# Sequence changes in a nanobody designed against an ABM domain-containing protein

Target, an ABM domain-containing protein from Actinomycetota: MKTIVVRYQVKPNRADENQQLIEAVFAQLDEREPEGFTYKVFRLEDGVSFIHVVIEHDVDHADSLQAVPAFQAFVADIADRCDVPPVAMGATVVGGYR

Starting nanobody, numbered sequentially along the chain: QVQLVESGGGLVQAGDSLRLSCAASGRTISGHAFGWFRQALGKEREFVAVISADGRNTYYTDSVKGRFTISRDNAKNTVYLQMNSLKPEDTAVYYCARALILIEGTPRSEELYSYWGQGTQVTVSS

All structures and binding effects were computed rather than measured, and may be mistaken.

Mutant 1. Introducing p.Leu100Ile+p.Glu111Ala into the binder's CDR3 left its predicted affinity about unchanged, and the starting design was retained. Ile100 lay against target Lys2 and Ile4, as leucine had, and added a backbone hydrogen bond to target Gln66. Ala111 kept the backbone bond to target Lys2 but lost the contacts with Gly90. The two changes may have been individually neutral or may have offset each other.

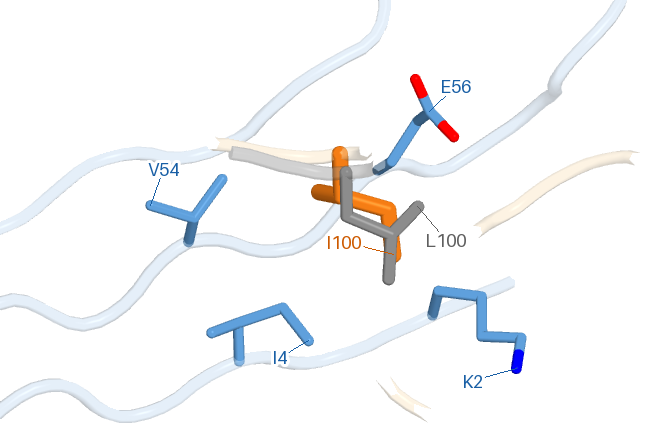
The p.Leu100Ile change, with the old side chain in gray, the new one in orange, and target Lys2, Ile4, Val54 and Glu56 in blue. The close-ups each come from a single predicted structure, whose polar contacts are dashed; the text goes by what most predictions agree on, which may be fewer bonds.

Mutant 2. If p.Glu111Gln was made, predicted binding was comparable, so the change was not adopted. Glutamine preserved the hydrogen bonds to target Lys2 and Gly90 and also touched Met89, while binder Tyr113 lost its backbone bond to target Lys2. The negative charge at position 111 therefore appeared dispensable.

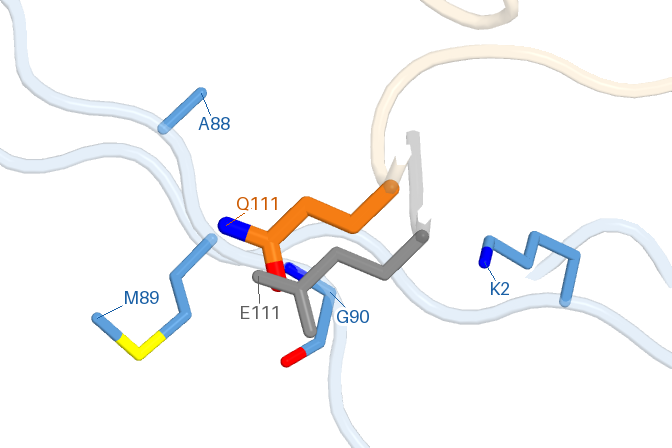
The p.Glu111Gln change beside target Lys2, Ala88, Met89 and Gly90.

Mutant 3. In the prediction, p.Ile103Asn left the nanobody binding far less tightly, and it was discarded. Ile103, in CDR3, had nestled among target Val6, Phe71, Ile78 and Pro86; the mutant could not be placed reliably on the target. A polar amide was probably a poor substitute in this hydrophobic pocket, where it would shed water without finding good hydrogen-bond partners.

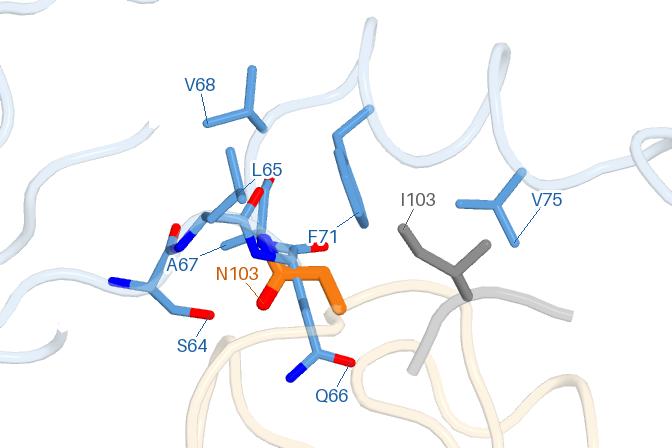
The p.Ile103Asn change laid onto the earlier pose, with target Ser64 to Val68, Phe71 and Val75.

Mutant 4. The predicted affinity of the p.Leu102Phe+p.Tyr113Phe+p.Ser114Lys mutant sank below that of the best design so far. In CDR3, the backbones of Leu102 and Tyr113 had bonded to target Gln66 and Lys2, respectively, and Ser114 had rested against that same lysine. No dependable model of the new complex emerged. Repulsion between the new lysine and target Lys2 was plausible, but the three changes could not be separated.

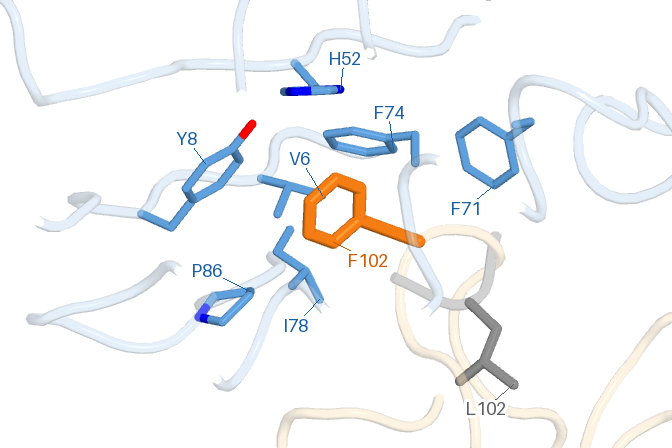
The p.Leu102Phe change with target Val6, Tyr8, His52, Phe71, Phe74, Ile78 and Pro86.

Mutant 5. The next mutant carried p.Leu100Asn+p.Ser114Lys. It was predicted to hurt binding severely and was set aside. Binder Leu100 had contacted target Lys2 and Ile4, and binder Ser114 had also met Lys2, but the mutant's binding geometry was uncertain. The pair removed a hydrophobic side chain and put a positive charge near a target lysine; either could have contributed.

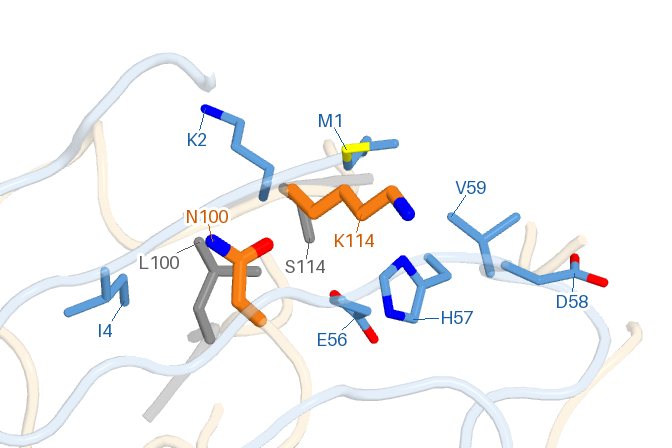
The p.Leu100Asn+p.Ser114Lys changes laid onto the earlier pose, with target Met1, Lys2, Ile4 and Glu56 to Val59.

Mutant 6. Introducing p.Tyr113Glu into the binder greatly decreased its predicted affinity, and tyrosine was kept. Tyr113 had engaged the target only through a backbone hydrogen bond to Lys2, which glutamate could in principle also form, yet the mutant had no trustworthy placement. That contact did not explain the loss; the aromatic ring may instead have supported the shape of CDR3.

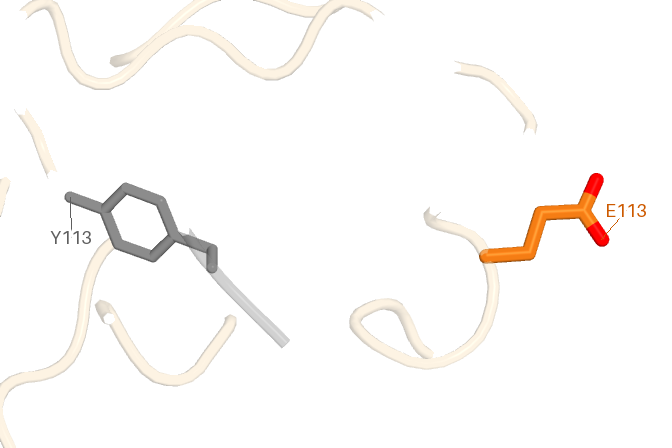
The p.Tyr113Glu change laid onto the earlier pose, with no target residue close enough to draw.

Mutant 7. If p.Arg98Leu was made, binding was expected to be poorer, and the starting design again stood. Arg98, at the base of CDR3, had formed a salt bridge with target Glu56. The mutant's contacts could not be established, but leucine has no charge to pair with a carboxylate, making loss of that bridge a likely cause.

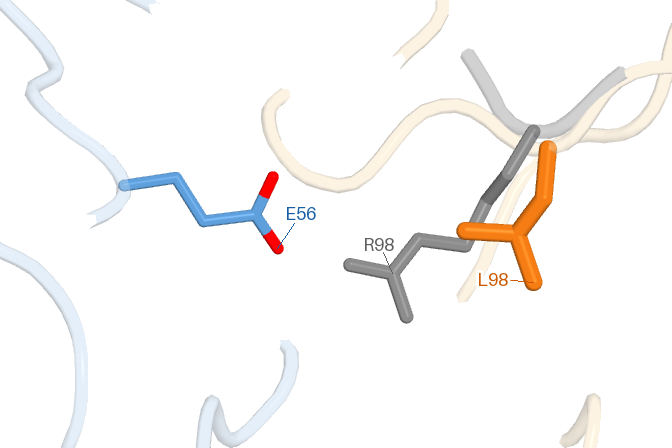
The p.Arg98Leu change laid onto the earlier pose, with target Glu56.

Mutant 8. As modelled, p.Glu111Val left the nanobody binding more tightly, and this became the best design so far. Binder residue 111 exchanged its hydrogen bonds to target Lys2 and Gly90 for packing against Ala88 and Met89. Elsewhere, binder Val2 reached target Asp60 and binder Ile101 reached target Val54, while binder Glu104 and Leu112 lost some packing. Since glutamine had made little difference, the gain probably came from presenting a branched nonpolar group to this nonpolar stretch of strand, rather than from removing the charge.

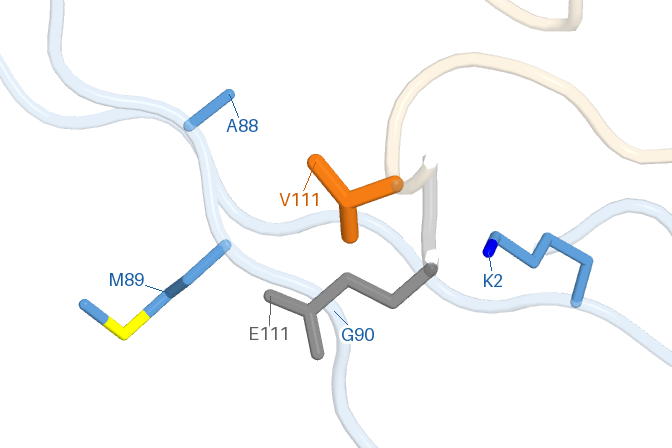
The p.Glu111Val change beside target Lys2, Ala88, Met89 and Gly90.

Mutant 9. The predicted affinity of the p.Ala53Pro mutant rose above that of the best design so far, and proline was carried forward. This CDR2 residue only grazed target Gln66 both before and after, so the contacts offered no explanation. Proline restricts backbone rotation and may have steadied the loop in a favorable conformation.

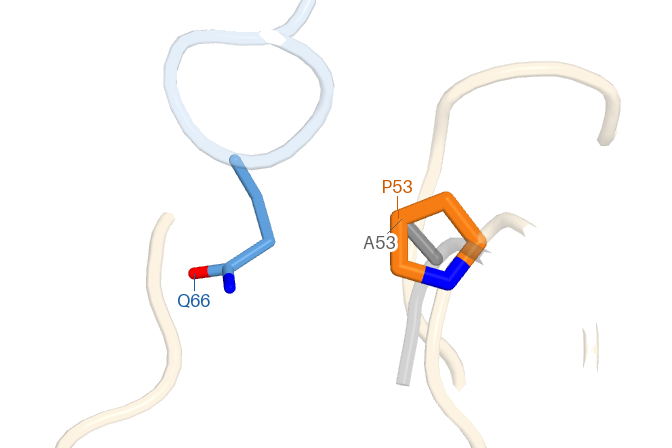
The p.Ala53Pro change beside target Gln66.

Mutant 10. Next came p.Asp54Glu+p.Leu112Val+p.Tyr115Phe. It helped predicted binding, and all three changes were kept. In CDR2, the longer Glu54 formed a hydrogen bond with target Gln72, which aspartate had scarcely reached. In CDR3, Val112 settled against target Ile4, where leucine had by then made only glancing contact, and Phe115 maintained the packing on target Val59 without the hydroxyl group. No single change could be credited.

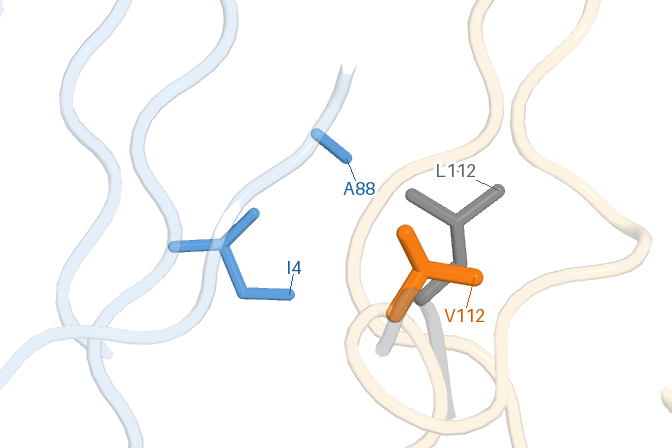
The p.Leu112Val change beside target Ile4 and Ala88.

Mutant 11. Introducing p.Pro53Ala+p.Glu110Ser+p.Val111Asp decreased the binder's computed affinity, and none was retained. Binder Pro53 had by now packed against target Gln66, which alanine merely brushed. Binder Asp111 gained a hydrogen bond to the backbone of target Gly90 but lost the contact with Ala88, and binder residue 110 had no stable partner in either form. The decline was consistent with undoing the earlier gains at positions 53 and 111.

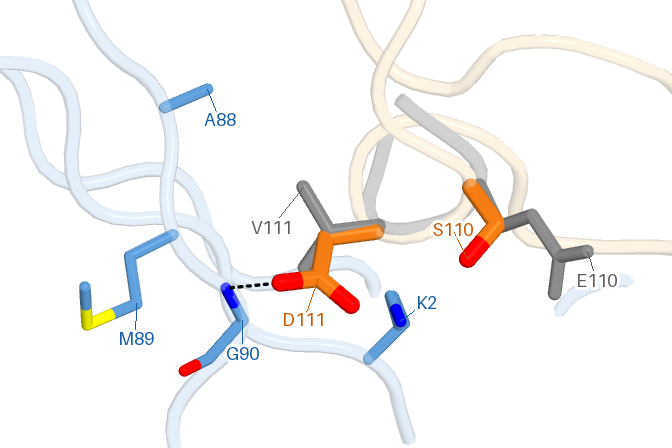
The p.Glu110Ser+p.Val111Asp changes with target Lys2, Ala88, Met89 and Gly90.

Mutant 12. If p.Glu110Pro was made, modelled binding was comparable, and glutamate stayed. Neither residue made lasting contact with the target. This CDR3 position evidently tolerated both loss of charge and a constrained backbone, without benefiting.

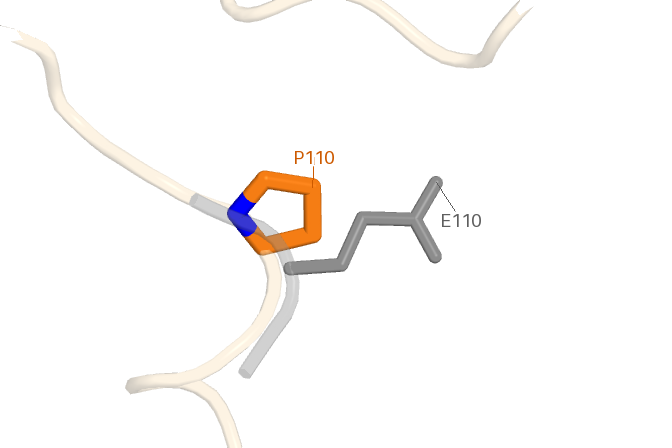
The p.Glu110Pro change, with no target residue near enough to show.

Mutant 13. According to the prediction, p.Tyr113Val left the nanobody binding much less tightly, and it was rejected. Both side chains only skimmed target Lys2, but contacts shifted elsewhere in CDR3. Binder Leu100 and Ile101 came away from target Val54, and Ile101 also left target Ile4 while gaining a backbone bond to Gln66. Binder Leu102 moved onto target Val54 and Phe71. Together with mutant 6, this suggested that the tyrosine helped position the loop's hydrophobic residues.

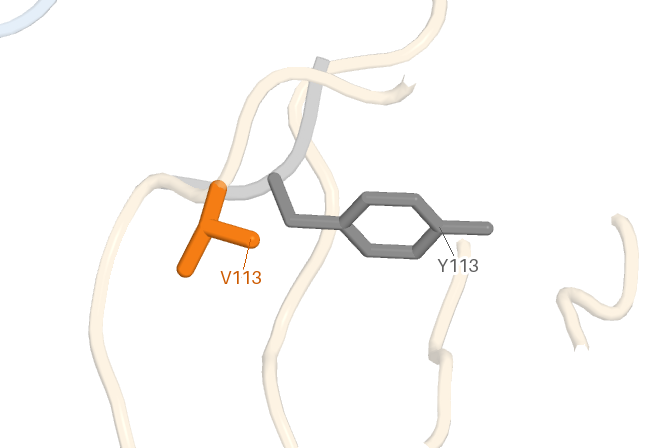
The p.Tyr113Val change, with no target residue within drawing range.

Mutant 14. The expected affinity of the p.Ile101Gln mutant sank far below that of the best design so far. Ile101, in CDR3, had been surrounded by target Ile4, Val54, Leu65 and Phe71, and no reliable arrangement was found with glutamine. As at position 103, a polar amide seemed ill suited to a site lined by nonpolar side chains.

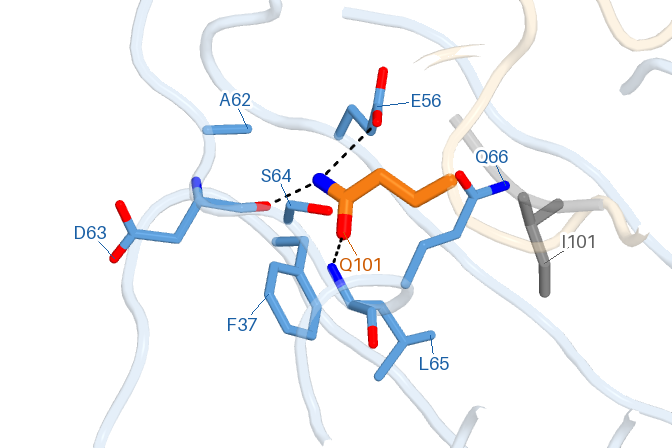
The p.Ile101Gln change with target Phe37, Glu56 and Ala62 to Gln66.

Mutant 15. The following change was p.Leu100Phe. It hurt predicted binding and was dropped. Phenylalanine retained leucine's contacts with target Lys2, Ile4, Val54 and Glu56 and extended to Phe37 and Ile55. Touching more of the target thus brought no advantage, perhaps because the rigid ring was too bulky to sit comfortably against these strands.

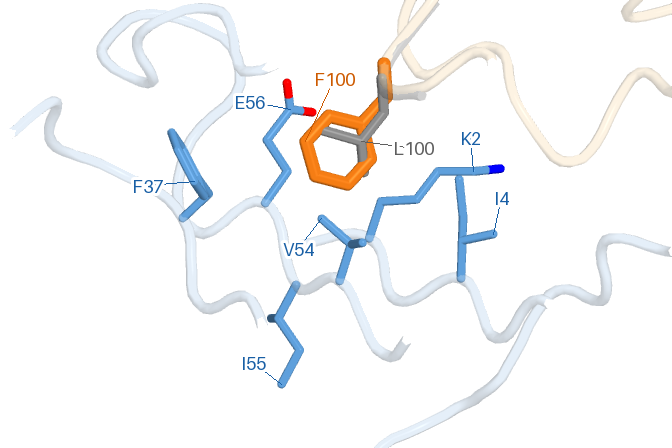
The p.Leu100Phe change with target Lys2, Ile4, Phe37, Val54, Ile55 and Glu56.

Mutant 16. Introducing p.Gly31Thr+p.Leu100Val increased the binder's predicted affinity, and both changes were carried forward. In CDR1, Thr31 kept the backbone bond to target Ser64 and supplied a side chain that met Ala67. Binder Val100 gave up target Lys2 but stayed against Ile4, Val54 and Glu56. Binder His32 also gained a hydrogen bond to the backbone of target Ala62, and binder Glu104 gained contact with target Ile78. The added CDR1 packing, the more compact residue 100, or both may have been responsible.

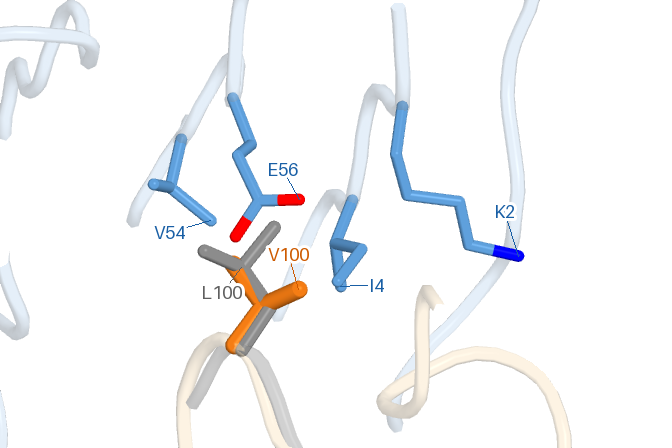
The p.Leu100Val change beside target Lys2, Ile4, Val54 and Glu56.

Mutant 17. If p.Thr106Ile+p.Ser109Asn+p.Ser114Ala was made, binding was predicted to be far poorer, so these CDR3 changes were not kept. Ile106 touched target Pro86 and Ala88 as threonine had, and Asn109 gained a bond to the backbone of target Ala88. Ala114, however, lost serine's hydrogen bond to target Glu56 and its packing on Lys2. Binder Val100, Ile103 and Glu104 also parted from target Val54, His52 and Ile78, respectively. Loss of the Ser114 hydroxyl was a plausible cause, but it was not tested alone.

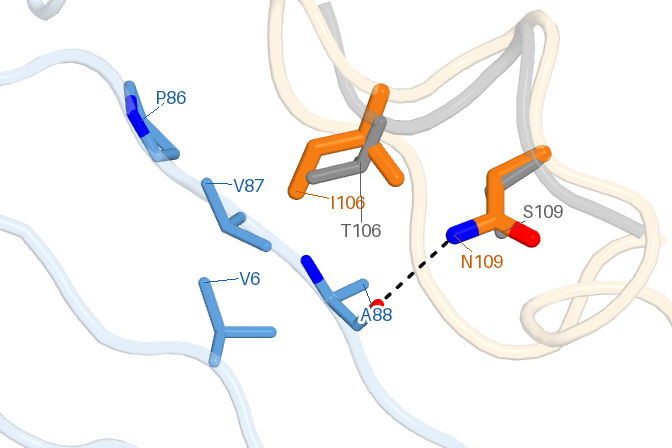
The p.Thr106Ile+p.Ser109Asn changes with target Val6, Pro86, Val87 and Ala88.

Mutant 18. In the model, p.Ser52Asn left the nanobody binding about as tightly, and serine was retained. Neither side chain at this CDR2 position engaged the target consistently, which probably explained why exchanging one small polar residue for another mattered little.

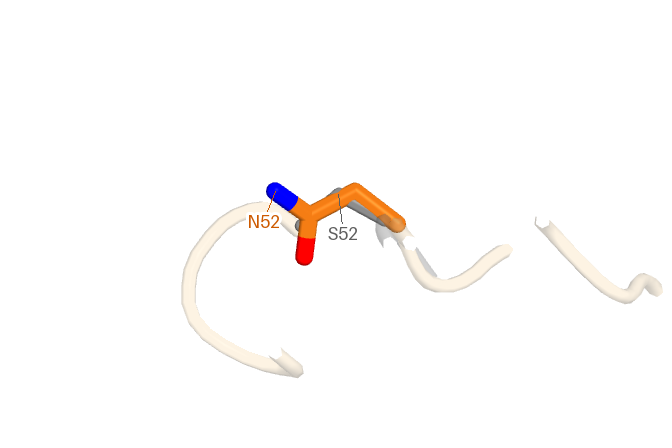
The p.Ser52Asn change, with no target residue close enough to include.

The best design overall was mutant 16, which carried p.Gly31Thr+p.Ala53Pro+p.Asp54Glu+p.Leu100Val+p.Glu111Val+p.Leu112Val+p.Tyr115Phe relative to the start. It was predicted to bind far better than the starting nanobody, and its interface was modelled with confidence.

Final sequence: QVQLVESGGGLVQAGDSLRLSCAASGRTISTHAFGWFRQALGKEREFVAVISPEGRNTYYTDSVKGRFTISRDNAKNTVYLQMNSLKPEDTAVYYCARAVILIEGTPRSEVVYSFWGQGTQVTVSS

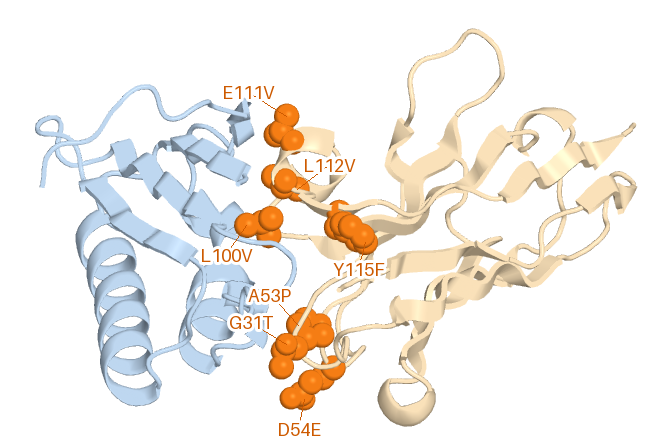
The final complex, with the target in pale blue, the binder in pale orange and the side chains that differ from the start as orange spheres.

Overall, the predictions favored a hydrophobic CDR3 core bordered by polar contacts. Binder Ile101 lay against target Ile4, Val54, Leu65 and Phe71, and binder Ile103 occupied the pocket formed by target Val6, His52, Phe71, Phe74, Ile78 and Pro86. Binder position 100 did best with an aliphatic side chain, and position 111 with valine facing target Ala88 and Met89. Around this core, binder Arg98 and Ser114 offered a positive charge and a hydroxyl to target Glu56, while the binder's N terminus and CDR1 held the target loop from Asp60 to Ser64. Binder Pro53 and Tyr113 were favored despite little direct contact, possibly as supports for their loops. Binder Thr31, Glu54, Val100, Val112 and Phe115 were tested only in combinations, so their individual worth remained open.

The predictions argued against polar amides at binder positions 101 and 103, a bulky ring at 100, removal of the charge at 98, and glutamate or valine at 113. Every mutant that replaced Ser114 also fared worse, although always alongside other changes. The favored binder kept its two central isoleucines, the polar partners of target Glu56 and its supporting tyrosine, and met the neighboring target strands with compact nonpolar side chains.